Editing a nanobody against a GH12 family glycosyl hydrolase

The target is a GH12 family glycosyl hydrolase domain-containing protein from Actinomycetes.

Target sequence: TNWQWSGQSNSVKSYSSIILGWHWGWQRPNTELPVRLSANRSIPTTWSYEVTGSGTMNVAYDLWLHNESNPGASSGPSDEIMIWPYKSGGAGPAGTLQANVNIGGGNWDLYRGWIDAGNGTGWNVFSFVRTSNTTSVNFNLRDFTGNLVNRGWLSSNKYLSSVQAGTEVFTGNGQLNTHSYWVDVQ

Starting nanobody, numbered sequentially along the chain: QVQLQESGGGLVQAGGSLRLSCAASGSSIRIRKVDWDRQAPGKQRELVATIIGFSFTLYADSVKGRFTISRDNAKNTVYLQMNSLKPEDTAVYYCNALIQDASGKIELYWGQGTQVTVSS

Computed backbone of the complex, before any changes:
């Protein structure tokens, strides 16, 4: 099954950028997410885009994981996985560099950190940052989650609850123009 | 330096609507997560809604279908649209935001709160 998405996400200081994104809400009618990592579902994805402008920014997938299959407002995420095929202006991920890996035909620096959300809560963050920029990707999200599971950093009992994609613009002006985007949970 | 400013509270009749805003001031920031909590007099503070990342949202059961959390990244602002308000929604509403700078450093910020009063 697939998700198709439509939508706009604007994250620029001087003009809008448009991304195609989809969103899993708190209701999960007939969607493939959440999915338990141990179910080993293949999640192929493609994304082709153009970035214009200047500043500190990334283009990223942002995956959210929970300990349960039906998270509510009181259920914070347990893990976040970011995948950055593109960055500029010295943008950097949370955490510290742990390894360099090859996944999906790309080379990635893997960072690991902890996000303190207050009151004794928080989540692990893992960021795969491509060592050279690309504007076209074709890979399987399972290979990224699988890398973390194989390292013992991520339990396969957790649920992937959301797959998001877009741009984080920290400074400057920029535009993300998505030519095509597709993700499927198989 | 980052500051959070809530706005949009006030007095409204039951069945009415309000939109709360949580605006982050500062440059070179990205909002990673925003929670809206509320606290009525004599009650424990409770989580009402959260937005995580670009668009992942979760709601307390008591507000599902009536409240919508959203964000405008260009304005560094998160909204809570509150429809079909009930007297039970009367509370001080607080936003709490995890904000990341360009270097990847993440800090938690709290707003001062905004009063919502729903009359019958």
């Amino acid at each position: 099954t697939n998700w198709q998405w439509s939508g706009q996400s604007n994250s620029v200081k001087s003009y809008s950028s448009i991304i195609l994104g989809w969103h899993w809400g708190w209701q999960r009618p007939n969607t493939e997410l959440p999915v338990r990592l141990s179910a080993n579902r293949s999640i192929p994805t493609t994304w082709s885009y153009e970035v214009t402008g200047s500043g500190t920014m990334n283009v990223a997938y942002d995956l959210w994981l929970h300990n349960e299959s039906n998270p509510g407002a009181s259920s914070g995420p347990s893990d976040e996985i970011m995948i950055w095929p593109y960055k500029s202006g010295g943008a950097g991920p949370a955490g510290t560099l742990q390894a360099n890996v090859n996944i999906g035909g790309g080379n990635w620096d893997l960072y690991r950190g902890w996000i303190d959300a207050g009151n004794g809560t928080g989540w692990n963050v893992f960021s795969f940052v491509r060592t050279s920029n690309t504007t076209s990707v074709n890979f399987n999200l399972r290979d990224f989650t699988g890398n973390l599971v194989n390292r013992g950093w991520l339990s396969s009992n957790k649920y992937l609850s959301s797959v998001q994609a877009g741009t984080e613009v920290f400074t400057g002006n920029g535009q993300l123009n998505t030519h095509s985007y597709w993700v499927d949970v198989q | 330096q980052v500051q959070l400013q809530e706005s949009g509270g006030g007095l409204v009749q039951a069945g009415g609507s309000l939109r709360l805003s949580c605006a982050a001031s500062g440059s070179s920031i990205r909002i990673r997560k925003v929670d809206w909590d509320r606290q009525a007099p004599g009650k424990q503070r409770e989580l009402v809604a959260t937005i995580i990342g670009f668009s992942f949202t979760l709601y307390a059961d008591s507000v599902k279908g009536r409240f919508t959390i959203s964000r405008d990244n260009a304005k560094n602002t998160v909204y809570l649209q509150m429809n079909s308000l009930k007297p039970e929604d009367t509370a001080v509403y607080y936003c709490n935001a995890l904000i990341q700078d360009a270097s990847g450093k993440i800090e938690l910020y709290w707003g001062q709160g905004t009063q919502v009063t729903v009359s019958s």

All structures and outcomes here are computational predictions, not measurements.

Problem: Is a candidate with lysine 33 to tyrosine, glycine 53 to asparagine, aspartate 101 to glutamate and glycine 104 to tyrosine predicted to be the better binder?

Solution: No, it is predicted to be worse, and the starting design remains the parent sequence. In the parent, Lys33 of CDR1 rests against the target's Trp123, while the other three residues only graze the target. The candidate has no reliable pose. Enlarging two glycines may crowd the interface, but no single edit can be blamed.

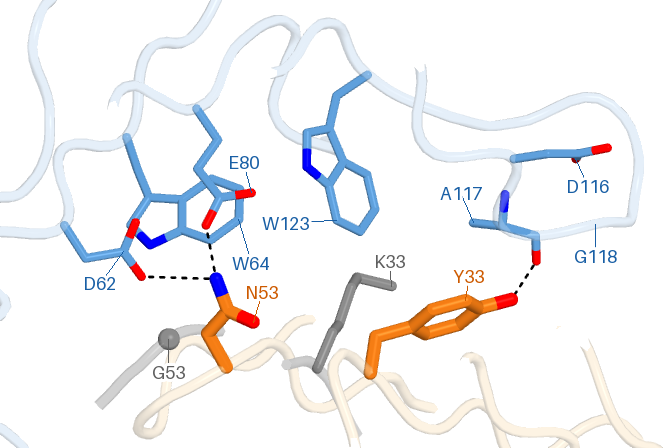
Glycine 53 to asparagine and lysine 33 to tyrosine near the target's Asp62, Trp64 and Trp123, with old side chains gray, new ones orange and target residues blue. The close-ups each come from a single predicted structure, whose polar contacts are dashed; the text follows the consensus of the predictions, so the two can differ.

Problem: If phenylalanine 54 were changed to threonine, would predicted binding suffer?

Solution: Yes, it would suffer, so the edit is dropped. Phe54 in CDR2 lies against the target's Asp62 and the strand from Gln164 to Glu168, and its backbone hydrogen bonds to Gln164. With threonine, no convincing complex emerges. A small polar side chain probably cannot cover the surface that the flat ring does.

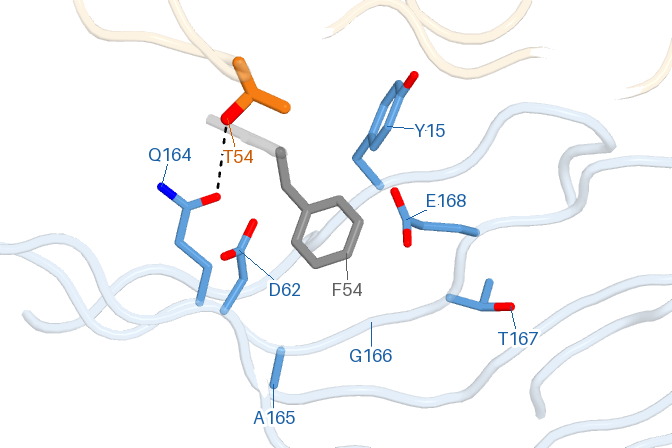
Phenylalanine 54 to threonine beside the target's Asp62 and Gln164 through Glu168.

Problem: Is glycine 53 to valine predicted to be deleterious to binding?

Solution: Yes, it is deleterious in the prediction, and the parent sequence stays. Gly53 in CDR2 lightly brushes the target's Asp62, Trp64 and Gln164, whereas the valine candidate cannot be placed with confidence. This spot may lack room for a side chain, or the loop may need a backbone shape that glycine adopts easily.

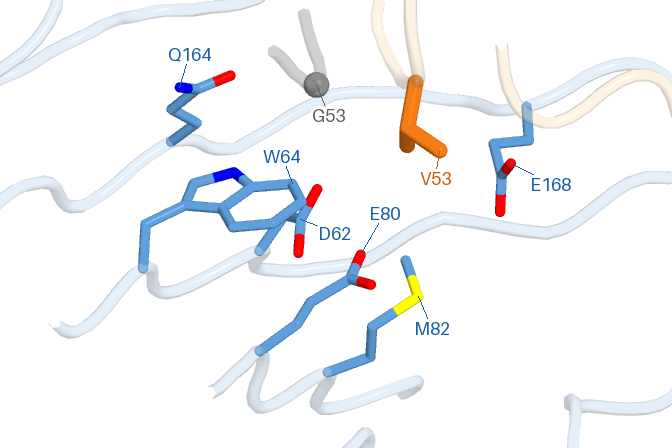
Glycine 53 to valine near the target's Asp62, Trp64 and Gln164.

Problem: Do lysine 33 to arginine, isoleucine 52 to valine, serine 55 to valine and alanine 102 to proline together raise predicted affinity?

Solution: No, they reduce predicted affinity, and none is kept. In the parent, Lys33 touches the target's Trp123, Ile52 touches its Trp64 and Pro77, and the backbones of Ile52 and Ser55 hydrogen bond to its Gln164. Ala102 in CDR3 meets the target's Thr56 and Phe170 and forms a backbone hydrogen bond with its Gly92. Proline lacks an amide hydrogen and could disrupt that bond, but with four edits and an uncertain pose this is conjecture.

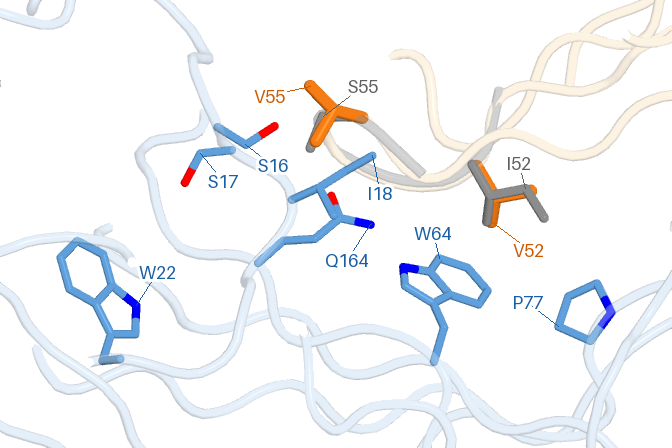
Serine 55 to valine and isoleucine 52 to valine near the target's Trp64, Pro77 and Gln164.

Problem: Is the prediction a gain, a loss or no change from arginine 30 to valine?

Solution: A large gain, and this candidate becomes the parent sequence. Arg30 in CDR1 forms salt bridges with the target's Asp62 and Glu168 and leans on its Glu168 and Phe170. Valine gives up both bridges but keeps the packing. The binder's Arg32, already paired with the target's Glu80, now also pairs with Glu168, and its Ile52 reaches the target's Trp123.

Elsewhere, the binder's Leu47 and Tyr59 lose their hold on the target's Ala73, and Ile52 loses its hydrogen bond. One reading is that two nearby arginines compete for the same acidic patch, and a compact hydrophobic residue at 30 lets Arg32 serve it better.

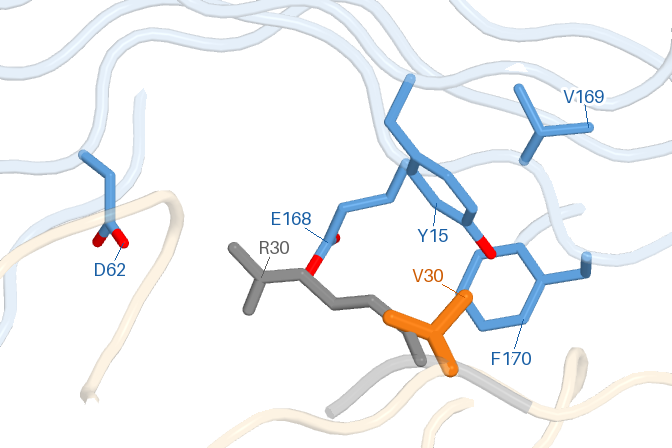
Arginine 30 to valine beside the target's Asp62, Glu168 and Phe170.

Problem: Is a candidate with serine 28 to tyrosine, phenylalanine 54 to threonine, leucine 58 to tryptophan and leucine 98 to methionine predicted to be the better binder?

Solution: No, it is predicted to be far worse and is set aside. In the parent, Ser28 skims the target's Phe170 and Thr171, Leu58 contacts its Trp24 and Ala73, and Leu98 contacts its Ala117 and Trp123. No dependable pose is found after the edits. Losing the broad contact of Phe54 is a likely contributor, since that edit is also unfavorable alone.

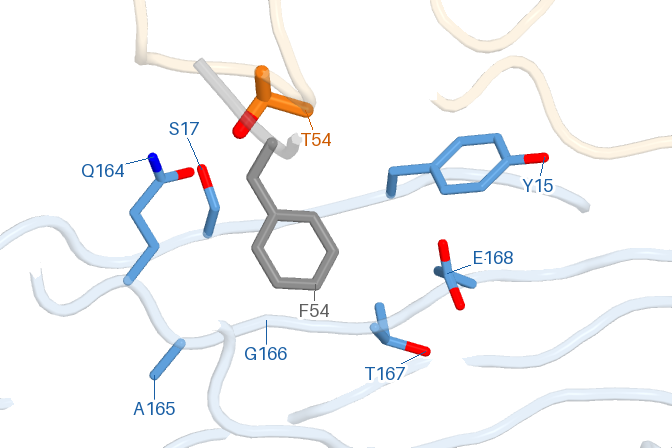
Phenylalanine 54 to threonine, laid onto the parent's pose, beside the target's Ser17 and Gln164 through Glu168.

Problem: If phenylalanine 56 to leucine, leucine 58 to tyrosine, alanine 102 to phenylalanine and serine 103 to threonine were combined, would predicted binding suffer?

Solution: No, it would improve, and all four edits enter the parent sequence. In CDR2, Leu56 trades contact with the target's His66 for its Trp64 while staying on its Ser162. Tyr58 leaves the target's Trp24, keeps its Ala73 and adds a hydrogen bond to His66, which a leucine side chain cannot make.

In CDR3, Phe102 retains the backbone bond to the target's Gly92 and spreads from its Phe170 onto its Thr56, while the binder's Gln100 stops packing against Phe170. Thr103, like serine, makes only glancing contact. Either new ring could help, but this candidate cannot divide the credit.

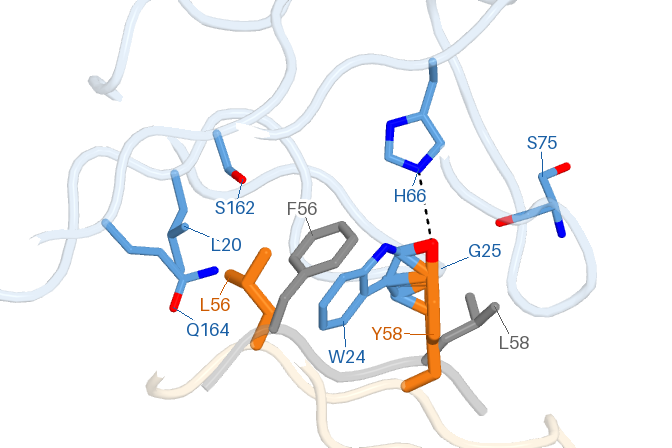
Phenylalanine 56 to leucine and leucine 58 to tyrosine near the target's Trp24, His66 and Ser162.

Problem: Is leucine 98 to isoleucine predicted to be deleterious?

Solution: No, it is about neutral, and the parent keeps leucine. Both isomers at this CDR3 position sit against the target's Ile115, Ala117 and Trp123, and the binder's Ile106 picks up the target's Ala94. This hydrophobic patch seems indifferent to where the side chain branches.

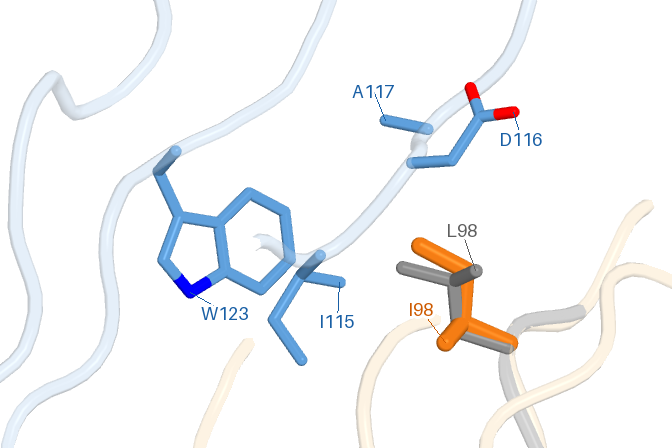
Leucine 98 to isoleucine beside the target's Ile115, Ala117 and Trp123.

Problem: Is isoleucine 106 to valine a predicted gain-of-affinity edit?

Solution: No, predicted affinity is essentially unchanged, so isoleucine stays. The shorter CDR3 side chain still reaches the target's Ile115, suggesting that the extra carbon matters little. The hydrogen bond from the binder's Tyr58 to the target's His66 disappears without an evident penalty.

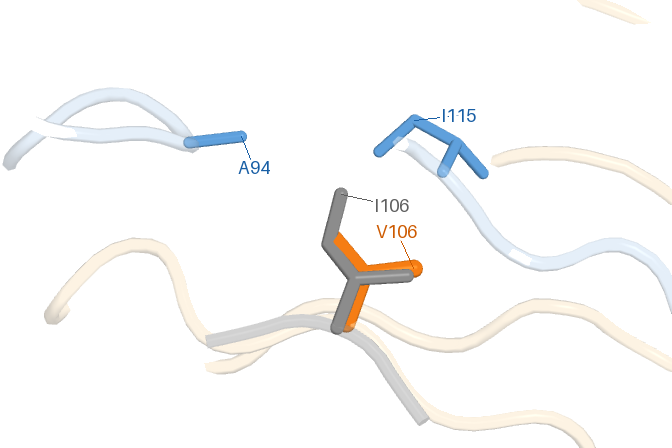
Isoleucine 106 to valine near the target's Ala94 and Ile115.

Problem: Is the prediction a gain, a loss or no change from isoleucine 52 to alanine?

Solution: Little change, and the edit is not carried forward. Ile52 in CDR2 touches the target's Trp64, Pro77 and Trp123, while alanine keeps only Trp64 and the binder shifts. The repositioning may offset the lost packing, but the contacts alone do not explain the tolerance.

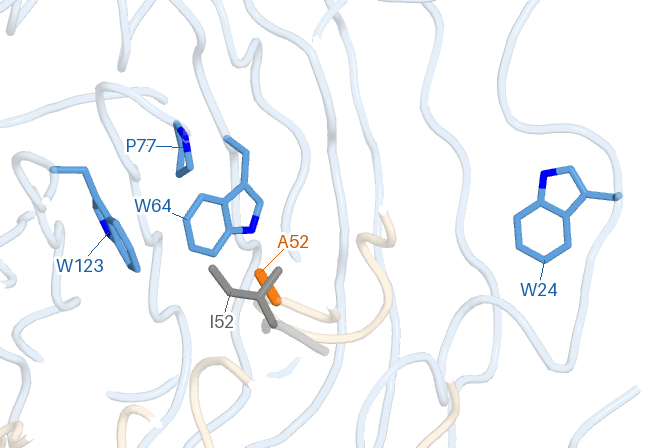
Isoleucine 52 to alanine near the target's Trp64, Pro77 and Trp123.

Problem: Is the glutamine 100 to tyrosine candidate predicted to be the better binder?

Solution: No, it is predicted to be worse, so glutamine remains. Gln100 in CDR3 only brushes the target's Gly92 to Ala94, Glu168 and Phe170. Tyrosine packs against the last two and hydrogen bonds to Glu168, so the contacts look richer and do not account for the loss. The ring may intrude on a carboxylate that the binder's Arg32 already engages.

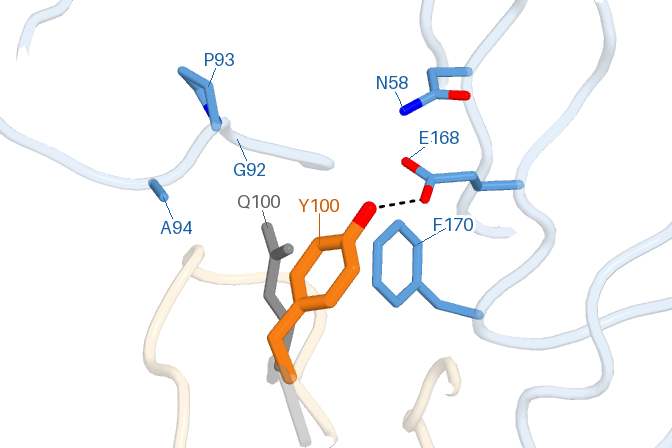
Glutamine 100 to tyrosine near the target's Gly92, Glu168 and Phe170.

Problem: If threonine 57 to valine, tyrosine 59 to leucine, leucine 98 to phenylalanine and glycine 104 to threonine were combined, would predicted binding suffer?

Solution: Yes, severely, and the parent sequence stands. Position 57 has no stable contact either way, position 59 loses a faint touch on the target's Ala73, and Phe98 keeps leucine's partners. Thr104 meets the target's Pro93 but lacks glycine's backbone hydrogen bond to its Gly92.

The binder moves, and its Ile52, Phe54 and Leu56 part from the target's Trp123, Asp62 and Trp64, respectively. New hydrogen bonds from the binder's Ile52 and Gln100 evidently do not compensate. The edit at 104 is a plausible cause, though it is not tested alone.

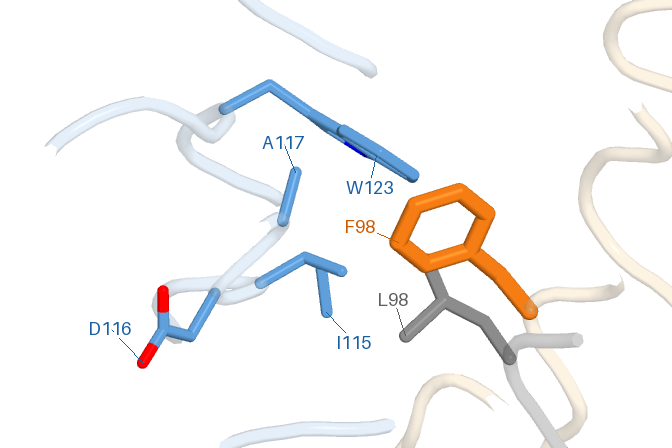
Leucine 98 to phenylalanine beside the target's Ile115, Ala117 and Trp123.

Problem: Is serine 28 to histidine predicted to be deleterious?

Solution: No, it is roughly neutral, and serine is retained. Ser28 in CDR1 skims the target's Phe170 and Thr171, and histidine settles against Thr171. The added contact probably lies too far toward the rim to matter.

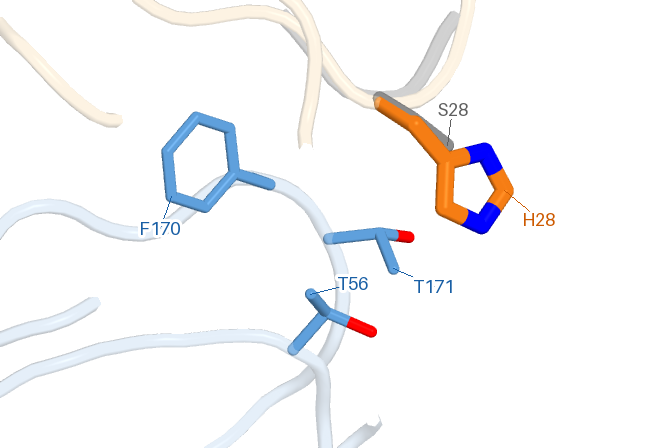
Serine 28 to histidine near the target's Phe170 and Thr171.

Problem: Do isoleucine 52 to methionine, glutamine 100 to tryptophan, threonine 103 to methionine and glycine 104 to valine together raise predicted affinity?

Solution: No, predicted affinity falls sharply, and all four are discarded. Met52 keeps the target's Trp64 and Pro77 but not its Trp123. Trp100 covers the target's Gly92, Pro93 and Phe170, while Met103 and Val104 make no lasting contact. The pose changes, the binder's Leu98 leaves the target's Ala117, and the backbone bonds from binder positions 102 and 104 to the target's Gly92 both vanish. The added bulk may pry CDR3 off that loop, although no edit is isolated.

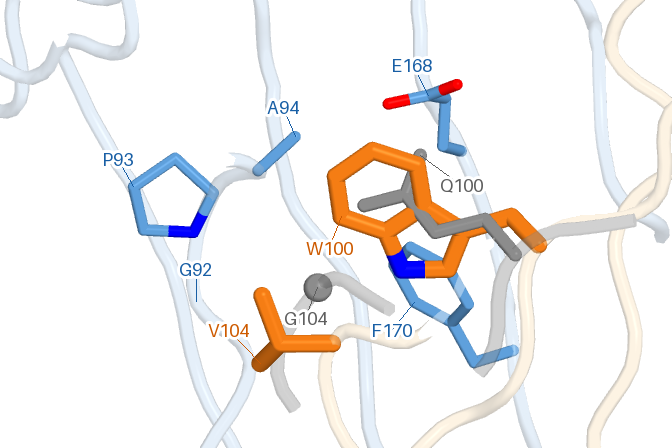
Glutamine 100 to tryptophan and glycine 104 to valine near the target's Gly92, Pro93 and Phe170.

Problem: Is the prediction a gain, a loss or no change from tyrosine 58 to leucine?

Solution: A loss, so tyrosine stays. Restoring leucine removes the hydrogen bond to the target's His66, leaves packing on its Gly72 and Ala73, and shifts the binder. This supports a share for Tyr58 in the earlier four-edit gain. Because the valine 106 candidate loses the same bond at no apparent cost, the ring's size and shape may matter as well.

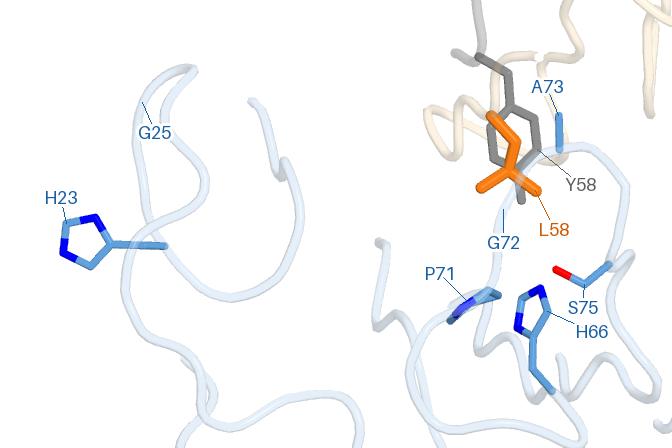
Tyrosine 58 to leucine near the target's His66, Gly72 and Ala73.

The best design overall carries arginine 30 to valine, phenylalanine 56 to leucine, leucine 58 to tyrosine, alanine 102 to phenylalanine and serine 103 to threonine. It is predicted to bind far better than the start, with a confidently modelled interface.

Final sequence: QVQLQESGGGLVQAGGSLRLSCAASGSSIVIRKVDWDRQAPGKQRELVATIIGFSLTYYADSVKGRFTISRDNAKNTVYLQMNSLKPEDTAVYYCNALIQDFTGKIELYWGQGTQVTVSS

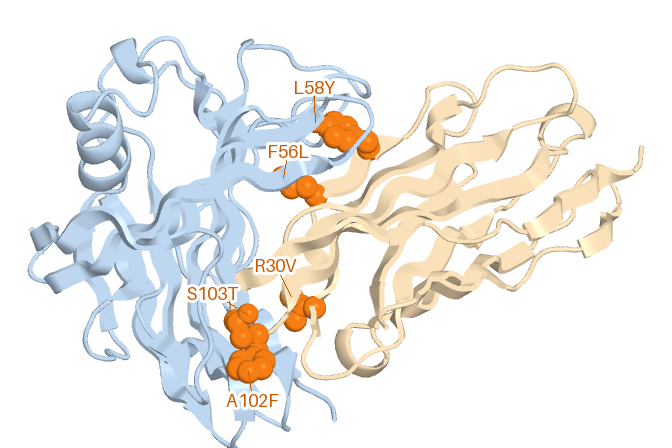
The final complex, with the target pale blue, the binder pale orange and side chains that differ from the start as orange spheres.

The predictions favor a binder with an aromatic ring at 54 over the target's Gln164 to Glu168 strand, glycine beside it at 53, and tyrosine at 58 facing the target's His66 and Ala73. They favor compact, hydrophobic valine at 30, with Arg32 pairing with the target's Glu80 and Glu168. Aliphatic residues at 98 and 106 suit the patch around the target's Ile115, while positions 28 and 52 allow some latitude. Leu56 and Phe102 belong to the favored design, though their separate contributions are unknown.

The predictions argue against arginine at 30, threonine at 54, valine at 53 and tyrosine at 100. More tentatively, they favor keeping glycine at 104 and avoiding edits that break the backbone hydrogen bonds between CDR3 and the target's Gly92.